User: The target is a PepSY domain-containing protein from the Rhizobium/Agrobacterium group.

Target sequence: MQASILPAILALSLAQPAAARADDNDEDTHEAIRAAVDRGEAKPLAELRRIVLKRFTGEIVSVKLDREKKQLIYEFRVLRGDGHVLEVEVQAATGEILEIENE

Starting binder: SEEEELQDIVFAIREAFYLKREMEGMSPEERKKKIDQYRKYLFGDETENADLFEKIANMDISDEEVEEFAKELQENPEEFVEKFLKKVEEESQ

Expert: All structures and binding outcomes here are computed predictions, not measurements.

User: What do Q7K, D8Q and F11W do in the binder's first helix?

Expert: Their predicted effect is positive, and this mutant becomes the template for further edits. W11 lays a larger ring on the target's L45, A46 and R49, where F11 sat. Q8 trades a salt bridge with target R50 for hydrogen bonds to R49 and the A46 backbone, while K7 leaves target R49 for L53 and G58. The binder also shifts, and no single edit can take the credit.

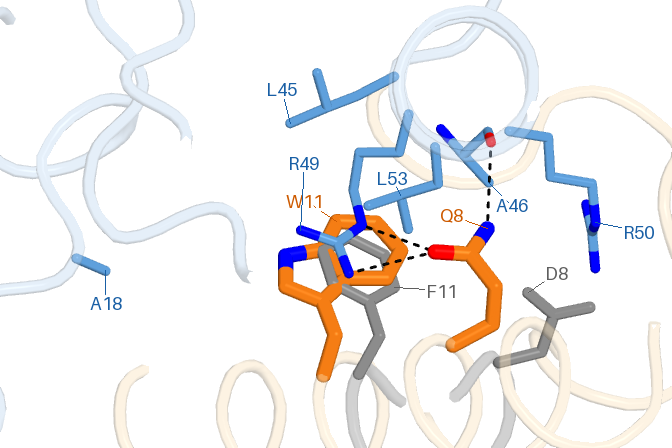
F11W and D8Q near target L45, A46, R49 and R50, with old side chains gray, new ones orange and target residues blue. In every panel, a dashed line is a polar contact in that particular model; the text counts only contacts that most of the models share.

User: What about E4D, L42I and E46Q?

Expert: They are computed to be strongly unfavorable. In the template, L42 on helix 2 makes backbone hydrogen bonds with target L45 and A46, and loop residue E46 pairs with target R50. The mutant cannot be placed reliably, so disruption of these contacts is only an inference.

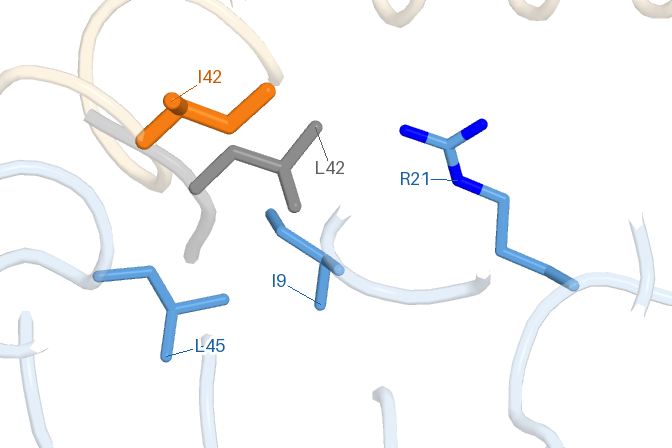
L42I near target I9, R21 and L45.

User: And Q37F, in helix 2?

Expert: The predicted effect is negative. The ring rests against target H30, E31 and R34 but cannot make glutamine's hydrogen bond to E31. A salt bridge from binder E5 to target R50 also disappears.

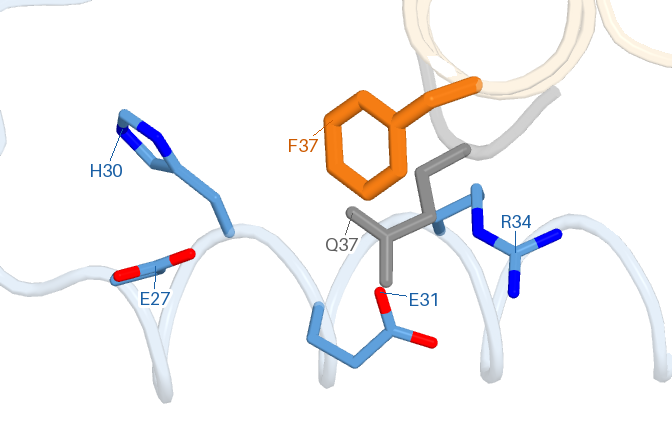
Q37F beside target H30, E31 and R34.

User: How does K40E fare?

Expert: It is computed to be unfavorable. K40 lies along target R34, V37 and D38, forming a salt bridge with D38. Glutamate keeps no lasting contact and the binder moves, plausibly because D38 repels it.

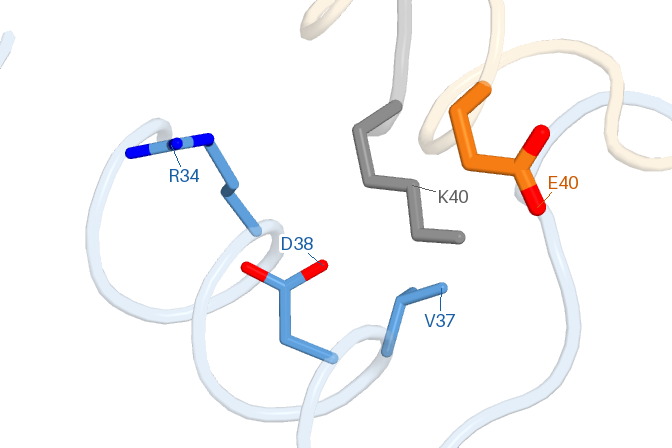
K40E with target R34, V37 and D38.

User: What happens with K33M, K40P and E46D?

Expert: The predicted effect is strongly negative. Position 33 stays uninvolved and D46 still pairs with target R50, but P40 only grazes the target, and binder F43 loses target A46. Proline may distort helix 2 as well as removing lysine's contacts.

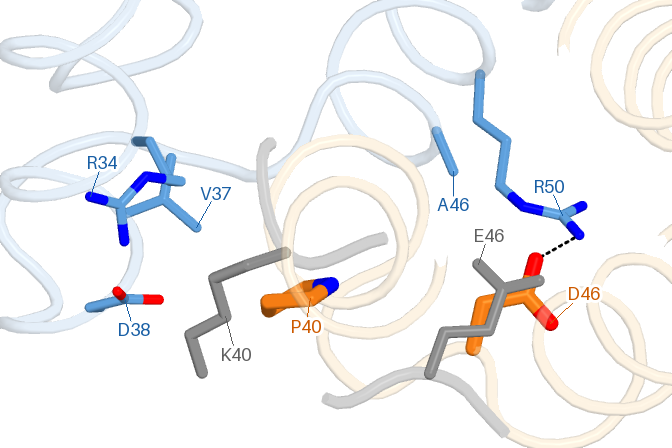
K40P and E46D with target R34, V37, D38 and R50.

User: What does E15M do alone?

Expert: It is computed to be highly unfavorable, leaving no dependable binding mode. E15, in helix 1, has no stable target contact in this template, so the contacts do not explain the result.

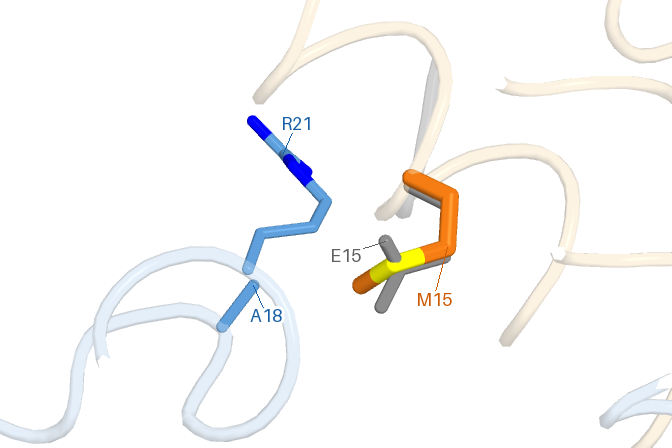
E15M, overlaid on the template's pose, near target A18 and R21.

User: How about E22S, L42W and G44R?

Expert: Their predicted effect is very negative, and the binder's placement becomes uncertain. Binder E22 and G44 only brush the target in the template, whereas L42 sits against target L45. Bulky side chains at 42 and 44 might crowd the backbone pairing there.

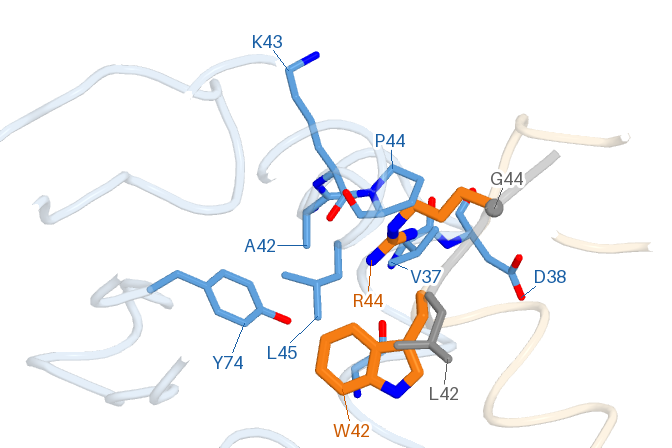
L42W and G44R, overlaid on the template's pose, near target V37, P44 and L45.

User: And E15Y, L19V and E22D?

Expert: This mutant is computed to be strongly unfavorable, with no trustworthy arrangement on the target. None of these helix 1 positions makes a firm contact in the template, so the cause is unclear, although E15 is again replaced.

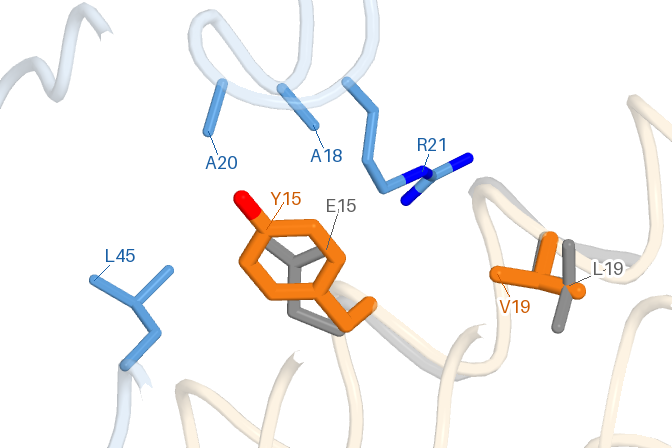
E15Y and L19V, overlaid on the template's pose, near target A18, A20 and R21.

User: What comes of K7Y, K40L and L42Y?

Expert: The predicted effect is negative. Y42 preserves the backbone bonds to target L45 and A46. L40 still touches target R34, V37 and D38 but forms no salt bridge, and Y7 exchanges target L53 and G58 for E59. Any of the three edits could be responsible.

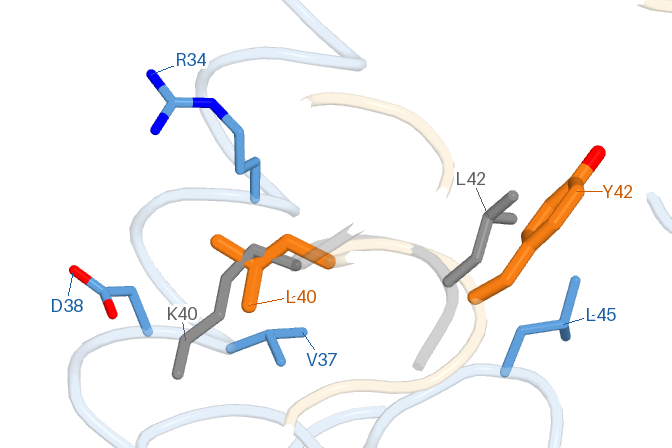
L42Y and K40L with target R34, V37, D38 and L45.

User: What about K33R, Y41N and L42I?

Expert: Together they are computed to be very unfavorable, and no reliable complex emerges. Binder K33 has no steady partner to lose, but Y41 covers target I33, and both Y41 and L42 bond to the target's backbone. Losing the ring and adding a β-branched neighbor may unsettle that segment.

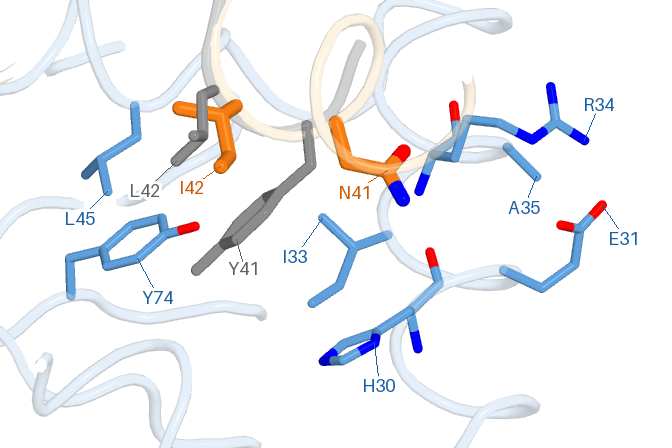
Y41N and L42I, overlaid on the template's pose, near target I33, L45 and Y74.

User: How do E15A, Y18W and Q74W fare?

Expert: The predicted effect is strongly negative, with the binder's position unresolved. In the template, Y18 only skims target Q16, Q74 in helix 4 skims target L10, and E15 has no steady partner, so contacts offer little explanation.

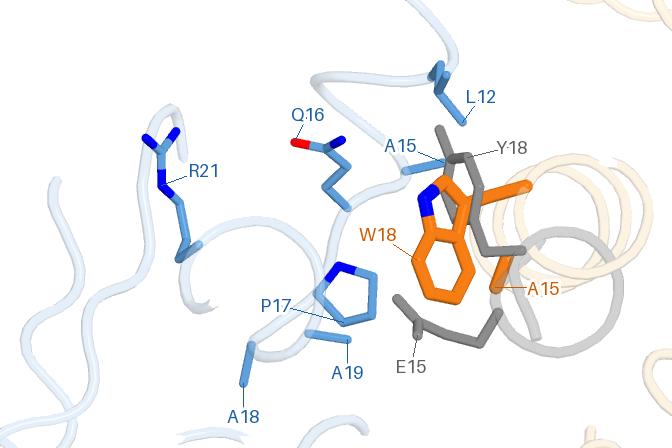
Y18W and E15A near target Q16, P17, A18 and R21.

User: What does E5P do?

Expert: It is computed to be favorable, and this mutant becomes the template. Position 5 gives up its salt bridge with target R50, the binder shifts, and its E4 settles against R50. Proline is often tolerated in a helix's first turn, so the benefit may come from repositioning at little structural cost.

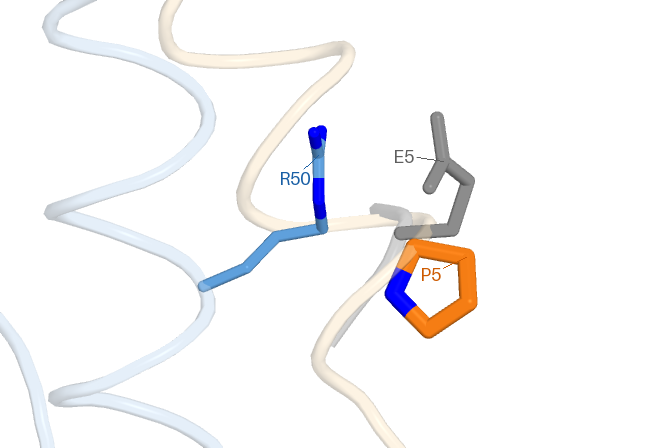
E5P near target R50.

User: What does Q37F do on this template?

Expert: Here its predicted effect is strongly negative. F37 lies against target H30 and R34 but forfeits the hydrogen bond to E31. Binder K7 also loses its packing with target L53, and binder Q8 and Y38 lose hydrogen bonds to target R49 and H30, respectively. The ring apparently does not repay those losses.

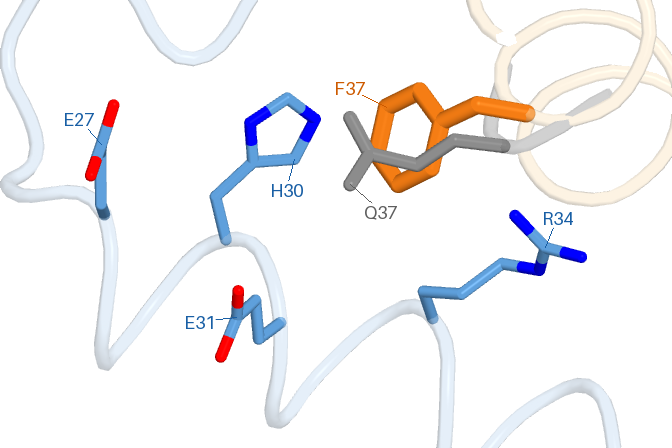
Q37F among target E27, H30, E31 and R34.

User: And E15M, Q37F and K40I together?

Expert: They are computed to be highly unfavorable, and the mutant has no credible placement. The edits remove three polar links present in the template: salt bridges from E15 to target R21 and from K40 to target D38, and Q37's hydrogen bond to target E31.

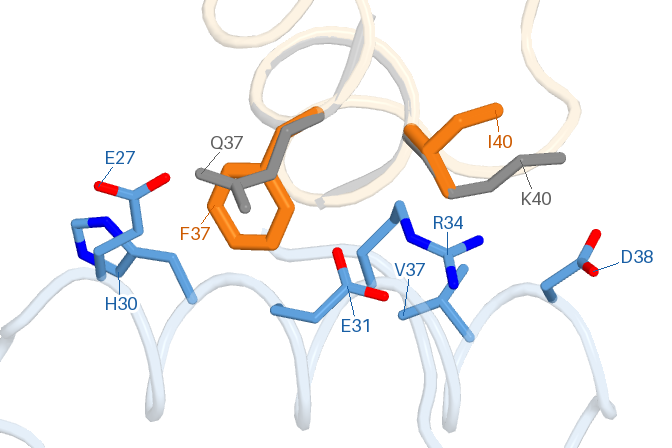
Q37F and K40I, overlaid on the template's pose, near target H30, R34, V37 and D38.

User: What about Y18W, E46D and A70I?

Expert: The predicted effect is very negative. Y18 rests on target P17 and R21, whereas W18 finds no lasting partner. D46 keeps the bridge to target R50, and position 70 stays uninvolved. The binder shifts, its Y41 replacing Y38 in bonding target H30, and E15 loses target R21. The larger ring may fit this target loop poorly.

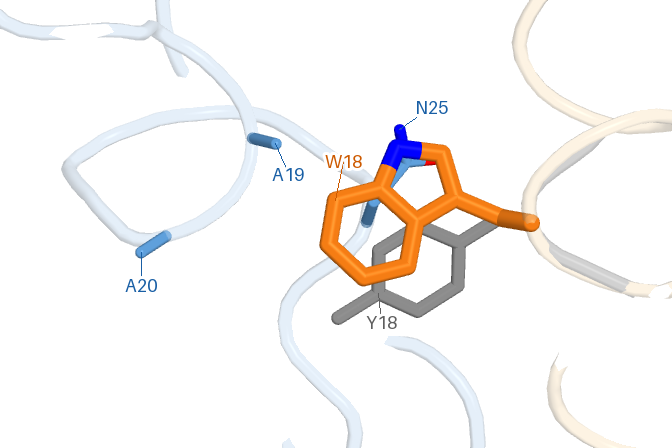
Y18W near target A19, A20 and N25, with the old binder overlaid on the new pose.

User: How do Q8D, Q37F and K40I fare?

Expert: This combination is computed to be favorable and becomes the template. D8 replaces glutamine's hydrogen bonds with salt bridges to target R49 and R50. F37 covers target H30 and R34, and I40 retains lysine's packing without its charge. As the binder shifts, its E4 and K7 lose packing, while E15 and Y41 gain hydrogen bonds to the target backbone at A19 and A20. Since Q37F and K40I also appear in the E15M triple mutant, adding D8, keeping E15, or both probably make the difference.

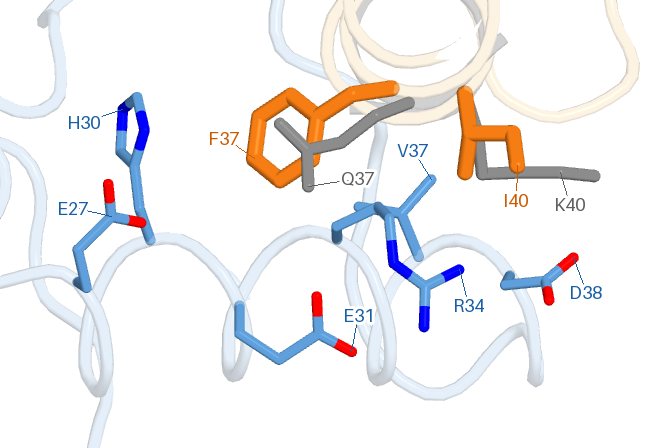
K40I and Q37F beside target H30, R34, V37 and D38.

User: What happens with W11F, F37K and D60P?

Expert: The predicted effect is negative. F11 meets the same target residues as W11 with a smaller ring, K37 adds a salt bridge to target E27, and loop position 60 remains out of contact. Binder Y38 gains target H30, but E15 and Y41 lose their bonds to target A19 and A20. Those losses or the smaller ring may outweigh the gains.

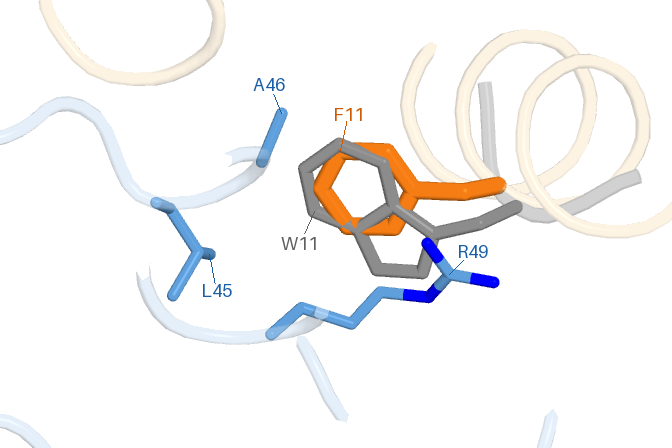
W11F against target L45, A46 and R49.

User: And Y41R alone?

Expert: It is computed to be strongly unfavorable. Y41 nestles among target A19, I33, L45 and Y74. Arginine keeps the bonds to the target backbone and the I33 contact, but otherwise turns to A20 and H30. This largely hydrophobic pocket seems to suit an aromatic ring better than a flexible, charged chain.

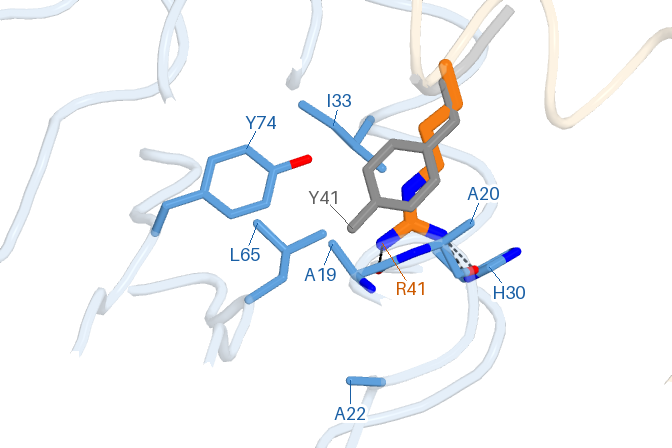
Y41R among target A19, A20, H30, I33 and Y74.

User: What about E4V, Y41D and L42Q?

Expert: Their predicted effect is strongly negative, and the complex cannot be modelled with confidence. Binder E4 hardly reaches target R50, so the likelier cause is putting polar side chains where Y41 and L42 cover target I33 and L45.

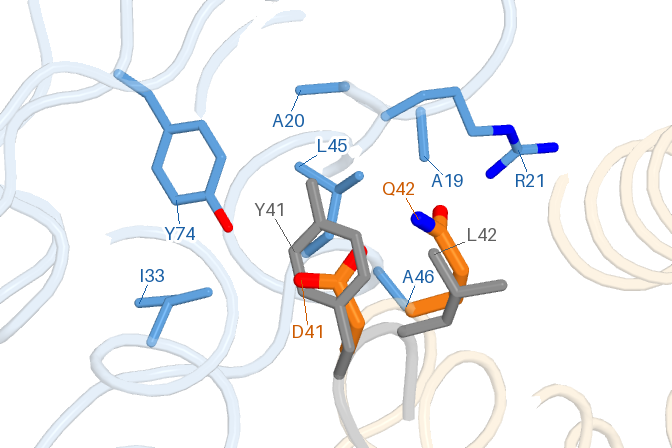
Y41D and L42Q, overlaid on the template's pose, near target I33, L45, A46 and Y74.

User: Which design is best overall?

Expert: It is the template carrying E5P, Q7K, F11W, Q37F and K40I, with D8 restored. Relative to the start, the predicted effect is strongly positive, and the interface is modelled confidently.

Final binder: SEEEPLKDIVWAIREAFYLKREMEGMSPEERKKKIDFYRIYLFGDETENADLFEKIANMDISDEEVEEFAKELQENPEEFVEKFLKKVEEESQ

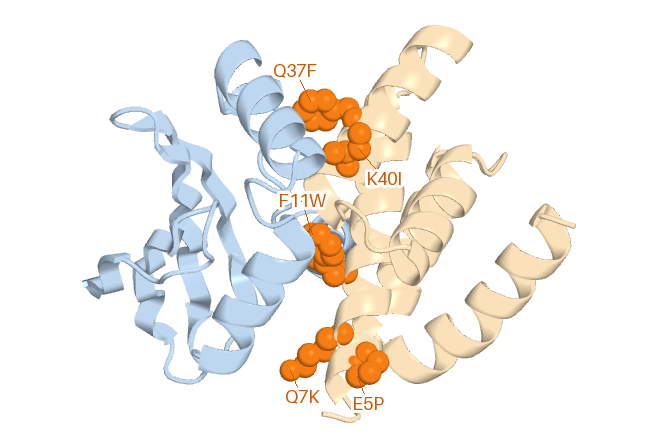
The final complex, with the target pale blue, the binder pale orange and side chains that differ from the start as orange spheres.

User: What does this target want from a binder?

Expert: The predictions favor a hydrophobic core around target L45. Binder Y41 supplies a ring for the A19, I33, L45 and Y74 pocket, L42 pairs with the target backbone at L45 and A46, and a large aromatic at binder position 11 covers target L45, A46 and R49.

Around that core they favor acidic side chains facing arginines: binder D8 and E46 toward the target's R49 and R50 patch, and E15 and E22 toward target R21. Binder position 40 suits lysine along target R34, V37 and D38, or isoleucine in the final combination. F37 is favorable only in the company of D8 and I40.

They argue against glutamate at binder position 40 and against replacing E15 or Y41. Proline at 40, tryptophan at 18 and substitutes for L42 also look risky, though that evidence comes only from combined edits.